Notes on stepwise substitutions in a nanobody against a cyanobacterial nucleotidyltransferase

The target is a putative nucleotidyltransferase from Cyanophyceae, and the binder is a nanobody. Residues are numbered sequentially along each chain as shown, not by an antibody scheme.

Target sequence: MIQSISSAQLASYRAHGQKREQERREYQLLRQQKGWFVARQSAQILKQEFRAKRVKLFGSMLYLKRIHRESDLDIAVEGLIDCQYFQAVTRLLDLSDLSVDLVQVEHINTKLLTIINQEGVDL

Starting binder sequence: QVQLVESGGGVVQTGDSLMLSCTVSGHGFSIKVEGWFRQTPRKQREFVAAIMVEYDRLIYGNSVKGRFTVSRDNAKNMVYLRMNSLKPEDTAVYFCAVYVRPGGHPGRPGYKVYWGQGTQVTVSS

Structure prediction before any mutation:
Amino acid sequence: MIQSISSAQLASYRAHGQKREQERREYQLLRQQKGWFVARQSAQILKQEFRAKRVKLFGSMLYLKRIHRESDLDIAVEGLIDCQYFQAVTRLLDLSDLSVDLVQVEHINTKLLTIINQEGVDL
Amino acid sequence: QVQLVESGGGVVQTGDSLMLSCTVSGHGFSIKVEGWFRQTPRKQREFVAAIMVEYDRLIYGNSVKGRFTVSRDNAKNMVYLRMNSLKPEDTAVYFCAVYVRPGGHPGRPGYKVYWGQGTQVTVSS
Repeated sequence: MIQSISSAQLASYRAHGQKREQERREYQLLRQQKGWFVARQSAQILKQEFRAKRVKLFGSMLYLKRIHRESDLDIAVEGLIDCQYFQAVTRLLDLSDLSVDLVQVEHINTKLLTIINQEGVDL
Repeated sequence: QVQLVESGGGVVQTGDSLMLSCTVSGHGFSIKVEGWFRQTPRKQREFVAAIMVEYDRLIYGNSVKGRFTVSRDNAKNMVYLRMNSLKPEDTAVYFCAVYVRPGGHPGRPGYKVYWGQGTQVTVSS
């Protein structure tokens, strides 16, 4: 036997859902703000310590609605010498608890390069 | 959690060869880069060699190019450094390192760098 849900129960479910959605948006905003802050620090390090030519932020951190608990900080770098890659990524990972995906534009496929050039934000 | 254990270090003479091994253990991890570094007491940790798995490239530091070879055995999750024509300047503690996404979590776990404890290589004159 299927029982119908009362108007009061429905209103309670909707209020609970609205609270969960608000909490998700607040988390997304805070994580995006942290992501941008760490991205700017990362770019400063890459340019000053590793002599990188250009650094861009790309990926989910640019789009509030795409951000979730496991979202990477996606950083594209031009001019990072291959033998410095490990030192660079280690240095960036030490800045925060964010997962950093450091991408050298010299080595990626054309499709990803096009996305980074079109959507990426210079830092 | 990913763990790295180096082995194969020791005392050798100038001109000798030596092979270091690094066992990479853990479940379901995805390796982006794996490599070797070395450290002397008075210098910064120096890059030696790496396998950039994502790009299918081998890279070597200038001081070891032509003498050292990095390789891996995917079935055994092992990384190797074959060192030929060793010089006293190659004396150092050698560390393996990996840049990986650890496994065992739903979704997309974050990238991390893991380091081994190091193995001593000493090259006598």

Every structure here is predicted, and every change in binding is a structure prediction model's own estimate of the interface, computed rather than measured.

The first step makes two substitutions in CDR3 of the starting design, which serves as the first parent sequence: R to V at position 108 and Y to R at position 111. In the parent, R108 packs on the target's E70 and forms a salt bridge with its D72, both in loops. Y111 makes a backbone hydrogen bond to S99 and packs on D101. With both changes in place, predicted binding is weaker, so the parent is kept. Neither V108 nor R111 holds a steady contact with the target, and a little extra packing of binder I59 on C83 does not make up for that. The likely reason is the loss of both anchors, but the pair cannot say which loss matters more.

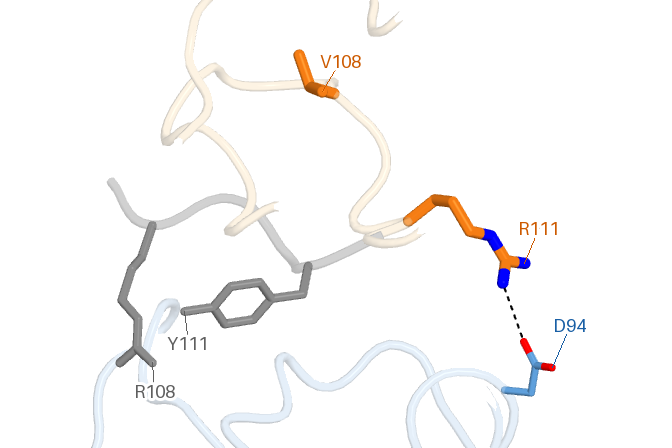
Close-up of R108V and Y111R with the old binder laid onto the new pose, showing target residue D94 in blue, the old side chains in gray and the new ones in orange. Only one of the repeated predictions is pictured each time, with dashes for its possible hydrogen bonds; the description keeps to bonds found in a majority of the models.

The next step returns to R108 and pairs it with a neighbor: R to S at position 108 and G to N at position 110. R108 has the E70 and D72 contacts just described, while G110 only grazes the target's S99. The calculation sees no clear change, and the parent sequence stays. S108 reaches nothing steadily, and N110 touches S99 as lightly as G110 did. Binder Y111, however, now packs on D72, S99 and V100. Those new contacts may offset the lost salt bridge, though this is only an inference.

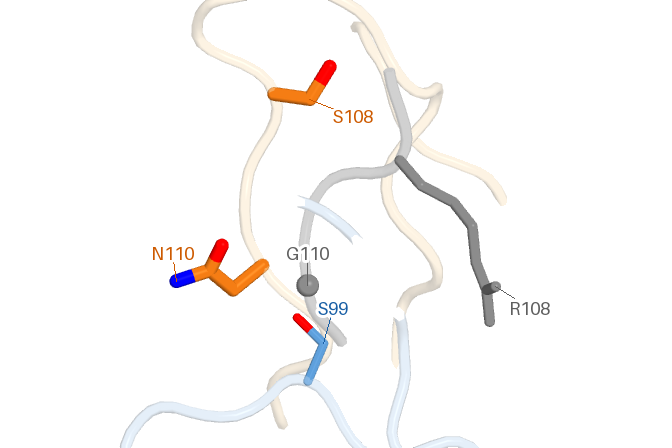
Close-up of R108S and G110N with the old binder laid onto the new pose, showing target residue S99.

Now consider P to R at position 106 together with Y to L at position 111, again in CDR3. P106 has no steady contact with the target. Y111 has its backbone hydrogen bond to S99 and its packing on D101. The pair is predicted to strengthen binding, and it is carried forward into a new parent sequence. R106 comes only lightly against E70, and L111 keeps both of the contacts Y111 had. The contacts therefore do not explain the gain. An added positive charge near an acidic residue is one plausible contributor, but the two substitutions are not separated.

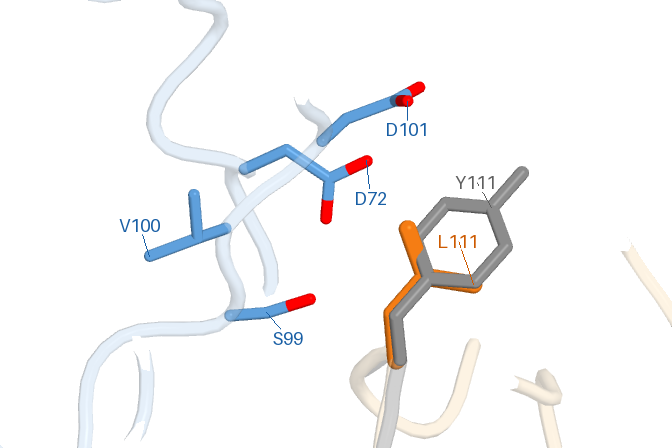
Close-up of Y111L, showing target residues D72, S99, V100 and D101.

The following step is a single substitution in CDR2: R to K at position 57. R57 forms a salt bridge with D82, on a helix of the target, and packs on the loop residue H107. Predicted affinity rises, and K57 joins the parent sequence. The lysine makes the same salt bridge and the same packing contact. Both side chains are long and positively charged, so the chemistry that suits D82 is preserved, but the contact list does not show why lysine should do better than arginine.

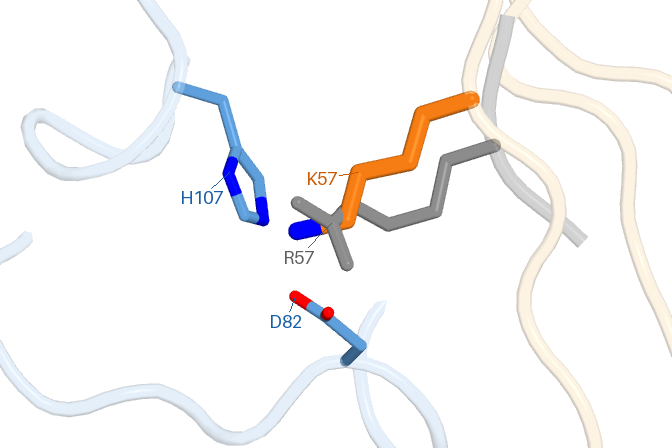
Close-up of R57K, showing target residues D82 and H107.

In CDR1, K32 forms a salt bridge with D101, on a strand of the target. This step tries K to R at position 32. The calculation puts the variant level with the parent sequence, which is kept. R32 forms the same salt bridge with D101. The simplest reading is that this spot needs a positive charge and that either residue supplies it.

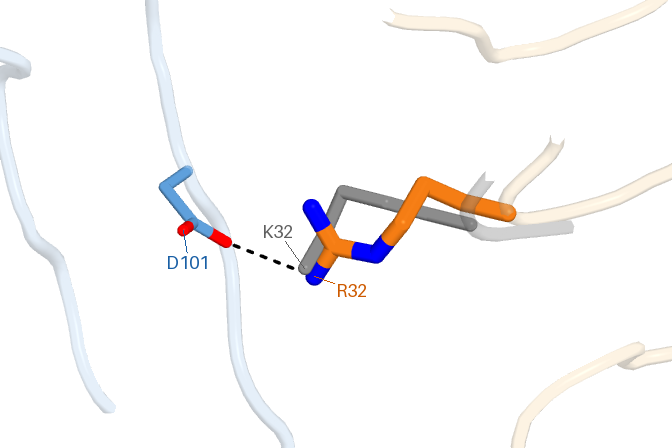
Close-up of K32R, showing target residue D101.

The same position is tested again with K to G at position 32, which removes the side chain that reaches D101. This substitution is strongly disfavored by the calculation, and the parent sequence stands. G32 has no steady contact with the target, and the whole binder settles differently. K57 loses its salt bridge with D82, V33 no longer packs on Y85, and Y55 leaves H107. Some framework contacts appear instead, including a backbone hydrogen bond from R45 to Q87. Losing the charge opposite D101 is the probable cause, since arginine, which keeps it, costs nothing.

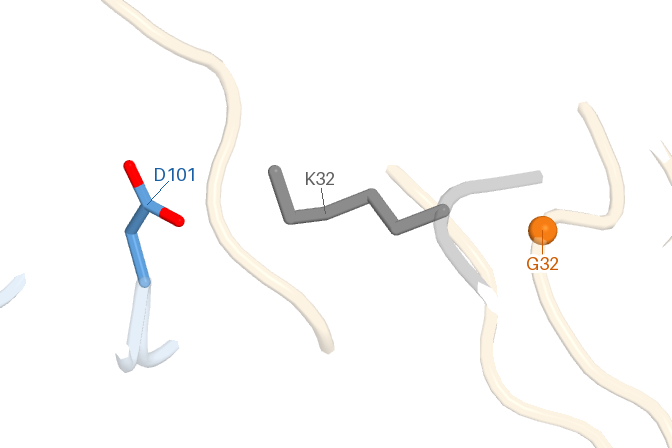
Close-up of K32G, showing target residue D101.

Back in CDR2, the next substitution is M to R at position 52. M52 packs on D82 and Y85, on the helices, and on H107. The change is computed to be favorable, and R52 enters the parent sequence. The arginine still packs on Y85 and gains a hydrogen bond to Q104, while its contacts with D82 and H107 drop out. Elsewhere, F37 packs on Q87 and V113 on L93, and Y99 gives up a hydrogen bond to the backbone of L102. A likely reason is that a long polar side chain can bond to Q104, where methionine offers only packing.

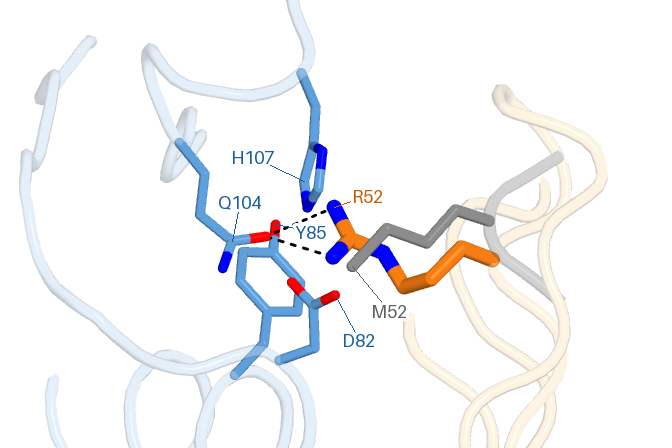
Close-up of M52R, showing target residues D82, Y85, Q104 and H107.

K112, in CDR3, does little more than graze L93 on a target helix. The step here is K to W at position 112. Predicted binding is much weaker, and the parent sequence is retained. W112 touches L93 as lightly as the lysine did, but the pose moves. The salt bridge between K57 and D82 is lost, along with F37's packing on Q87 and I59's on C83, while Y55 swings onto the target's V103, I108 and L112. The tryptophan is probably too bulky to fit here without displacing the binder.

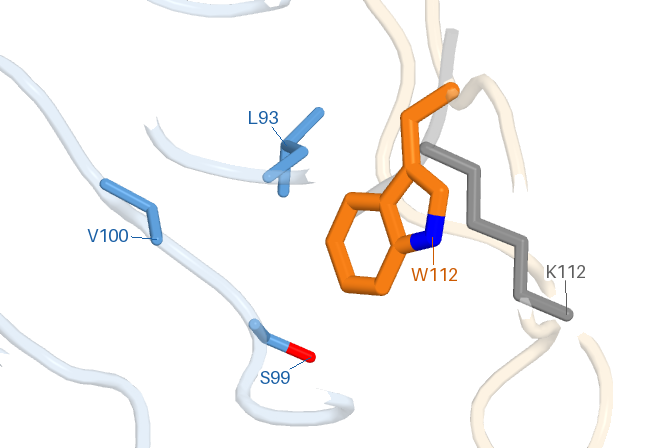
Close-up of K112W, showing target residues L93, S99 and V100.

Two substitutions come together next: I to V at position 59, in CDR2, and L to H at position 111, in CDR3. I59 packs on D82 and C83. L111 makes a backbone hydrogen bond to S99 and packs on D101. Together they are predicted to weaken binding, and the parent sequence goes on unchanged. V59 keeps C83 but loses D82. H111 actually gains contacts, with a hydrogen bond to D72 and packing on V100, yet R101 loses its salt bridge with D72 and R108 its backbone hydrogen bond to E70. Perhaps the histidine competes with R101 for D72, but the share of each substitution is unknown.

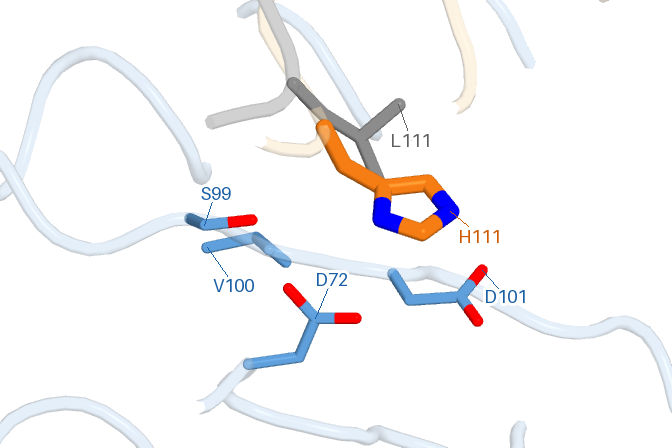
Close-up of L111H, showing target residues D72, S99, V100 and D101.

The next step combines K to G at position 32 with R to G at position 108. K32 holds D101 through its salt bridge. R108 now makes a backbone hydrogen bond to E70 and packs on it. Predicted affinity falls sharply, and the parent sequence remains. The model does not settle on a reliable arrangement, so no new contacts can be read. K32G alone was already very costly in an earlier parent, so the missing charge at 32 probably accounts for much of this. The pair does not show what R108G adds.

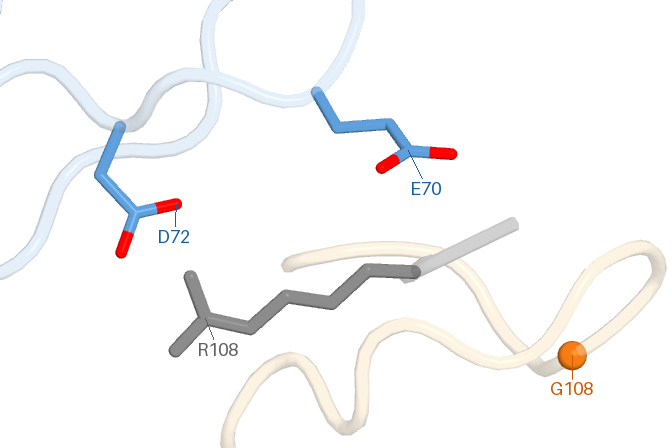
Close-up of R108G laid onto the earlier design's pose, showing target residues E70 and D72.

Y99, in CDR3, packs on Y85, F86, V89 and L93 along the target's helices, and its side chain hydrogen-bonds to the backbone of V100. The substitution is Y to R at position 99. It is computed to be highly unfavorable, so Y99 stays in the parent sequence. Again the model finds no dependable pose. A charged side chain is a poor replacement for an aromatic ring in a largely hydrophobic patch, which is the likely reason.

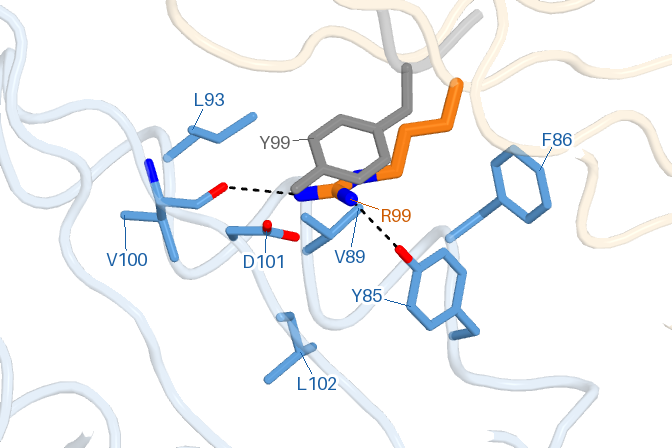
Close-up of Y99R, showing target residues Y85, F86, V89, L93, V100, D101 and L102.

This step repeats Y to R at position 99 and adds R to H at position 101. Y99 has the contacts just listed, and R101 forms a salt bridge with D72, in a loop. The calculation strongly disfavors the pair, and the parent sequence is unchanged. No trustworthy placement emerges here either. Since Y99R alone gives the same result, the pair reveals nothing separate about position 101.

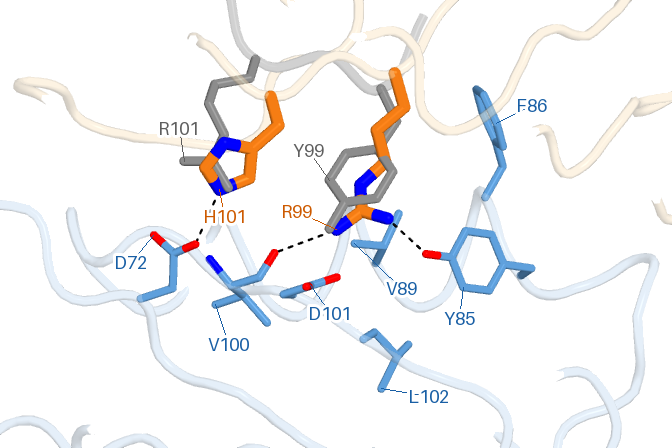
Close-up of Y99R and R101H, showing target residues D72, Y85, F86, V89, V100, D101 and L102.

Two charged residues are replaced together next: K to H at position 57 and R to N at position 101. K57 forms a salt bridge with D82, and R101 forms one with D72. Predicted binding is far weaker, and the parent sequence is kept. Neither H57 nor N101 has a steady contact, and the binder shifts, with K32 losing D101 and F47 trading C83 for F86 and Q87. Loss of positive charge opposite two acidic residues is the probable cause, with the two contributions left unresolved.

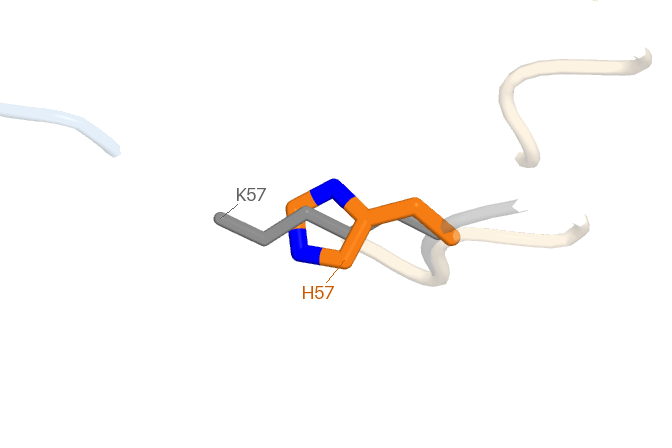
Close-up of K57H with the old binder laid onto the new pose, where no target residue lies close enough to be drawn.

Position 99 comes up again, now with Y to M. The tyrosine's packing and its hydrogen bond to the backbone of V100 are as before. The variant is predicted to bind less well, and Y99 is retained in the parent sequence. M99 still packs on Y85, F86 and V89 but loses L93 and the hydrogen bond. Around it, R101 exchanges its salt bridge with D72 for one with D101, and the backbone hydrogen bonds of R108 and L111 disappear. Methionine is hydrophobic but has no hydroxyl group, which may be why it falls short.

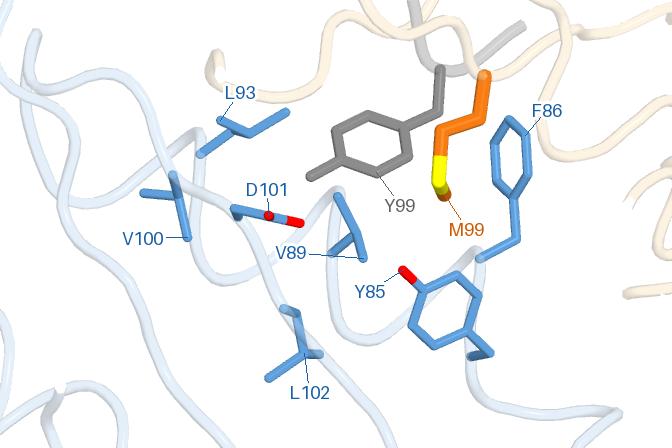
Close-up of Y99M, showing target residues Y85, F86, V89, L93, V100, D101 and L102.

R to V at position 108 now stands alone. R108 packs on E70 and bonds to it through its backbone. Predicted binding does not change appreciably, and the parent sequence is kept. V108 has no steady contact, while Y99 gains a hydrogen bond to the backbone of L102, which may compensate. The result also hints that Y111R did most of the harm in the first step, although the parent was different then.

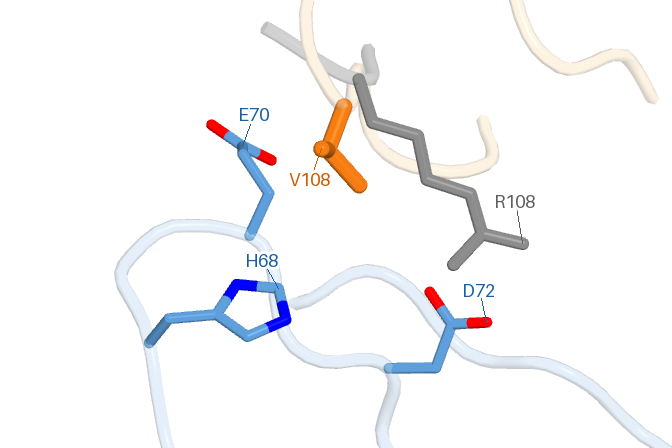
Close-up of R108V, showing target residues H68, E70 and D72.

The smallest change at position 99 is Y to F, which keeps the ring and removes the hydroxyl that can bond to the backbone of V100. Predicted affinity drops steeply, and the parent sequence keeps its tyrosine. F99 packs only on F86 and L93, and the pose moves: K32 loses its salt bridge with D101, and V33 loses Y85. The missing hydroxyl is the natural suspect, though it does not explain why phenylalanine fares worse than methionine.

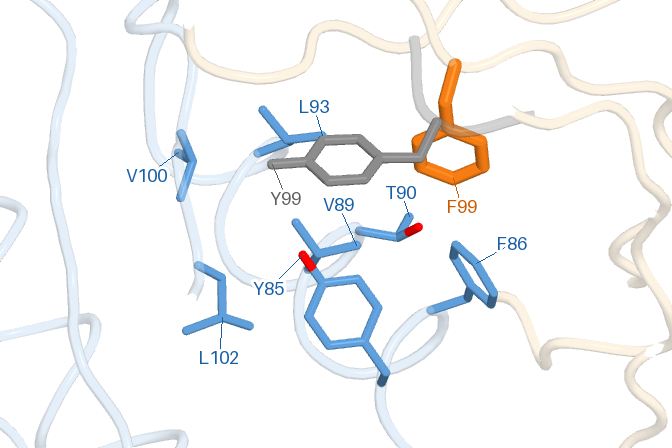
Close-up of Y99F, showing target residues Y85, F86, V89, T90, L93, V100 and L102.

R to H at position 101 is now tried alone, with the salt bridge to D72 at stake. The substitution is computed to be strongly unfavorable, and R101 remains in the parent sequence. H101 makes no steady contact, while F47 picks up F86 and L111 picks up V100. Histidine is shorter than arginine and mostly uncharged near neutral pH, so it probably cannot replace the salt bridge.

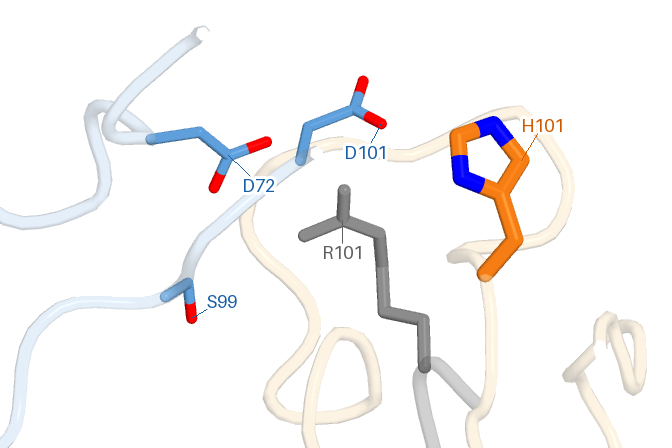
Close-up of R101H, showing target residues D72, S99 and D101.

The final step is V to I at position 98, in CDR3, where V98 lightly touches F86. Predicted binding is essentially unchanged, and the parent sequence stands. I98 touches F86 just as lightly, as might be expected from two similar hydrophobic side chains.

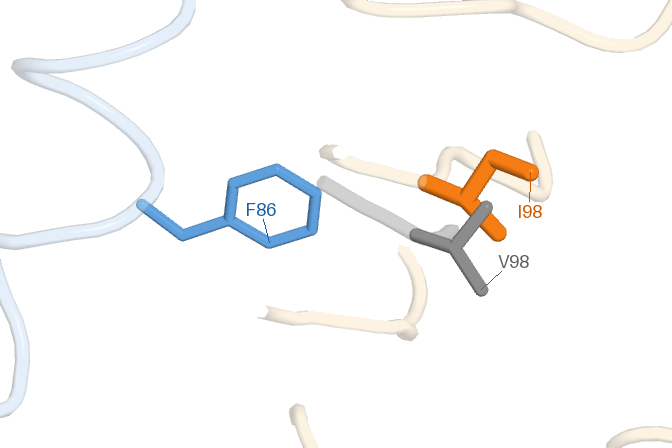
Close-up of V98I, showing target residue F86.

The best design is therefore the parent sequence that has stood since M52R. It carries R52, K57, R106 and L111, and its predicted binding is far stronger than that of the starting design.

Final binder sequence: QVQLVESGGGVVQTGDSLMLSCTVSGHGFSIKVEGWFRQTPRKQREFVAAIRVEYDKLIYGNSVKGRFTVSRDNAKNMVYLRMNSLKPEDTAVYFCAVYVRPGGHRGRPGLKVYWGQGTQVTVSS

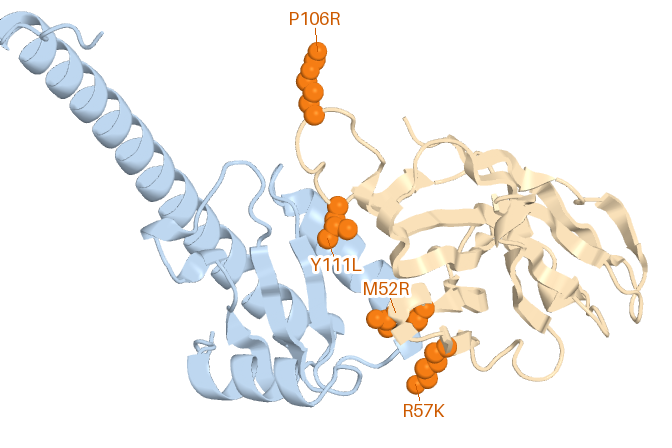
The whole final complex, with the target in pale blue, the binder in pale orange and the side chains that differ from the start as orange spheres.

What does this target want from a binder? The predictions favor positive charges set against its acidic residues. Position 32 needs lysine or arginine opposite D101, and glycine there is very costly. Position 101 needs arginine opposite D72, since histidine alone fails badly. At position 57, lysine opposite D82 is favored over arginine; histidine was tried only alongside a change at 101, so its own cost is uncertain. At position 52, arginine, which can bond to Q104, is favored over methionine.

Between these charges lies the patch formed by Y85, F86, V89 and L93, where position 99 calls for tyrosine. Arginine, methionine and phenylalanine all weaken predicted binding, which suggests that both the packing and the hydroxyl count. At position 111, leucine belongs to a favored pair, while arginine and histidine appear only in disfavored pairs, so a preference for leucine is reasonable but unproven. Position 108 tolerates valine, and position 98 accepts isoleucine, so neither looks decisive. The predictions advise against removing the charges at 32 and 101, altering Y99, or placing a bulky tryptophan at 112.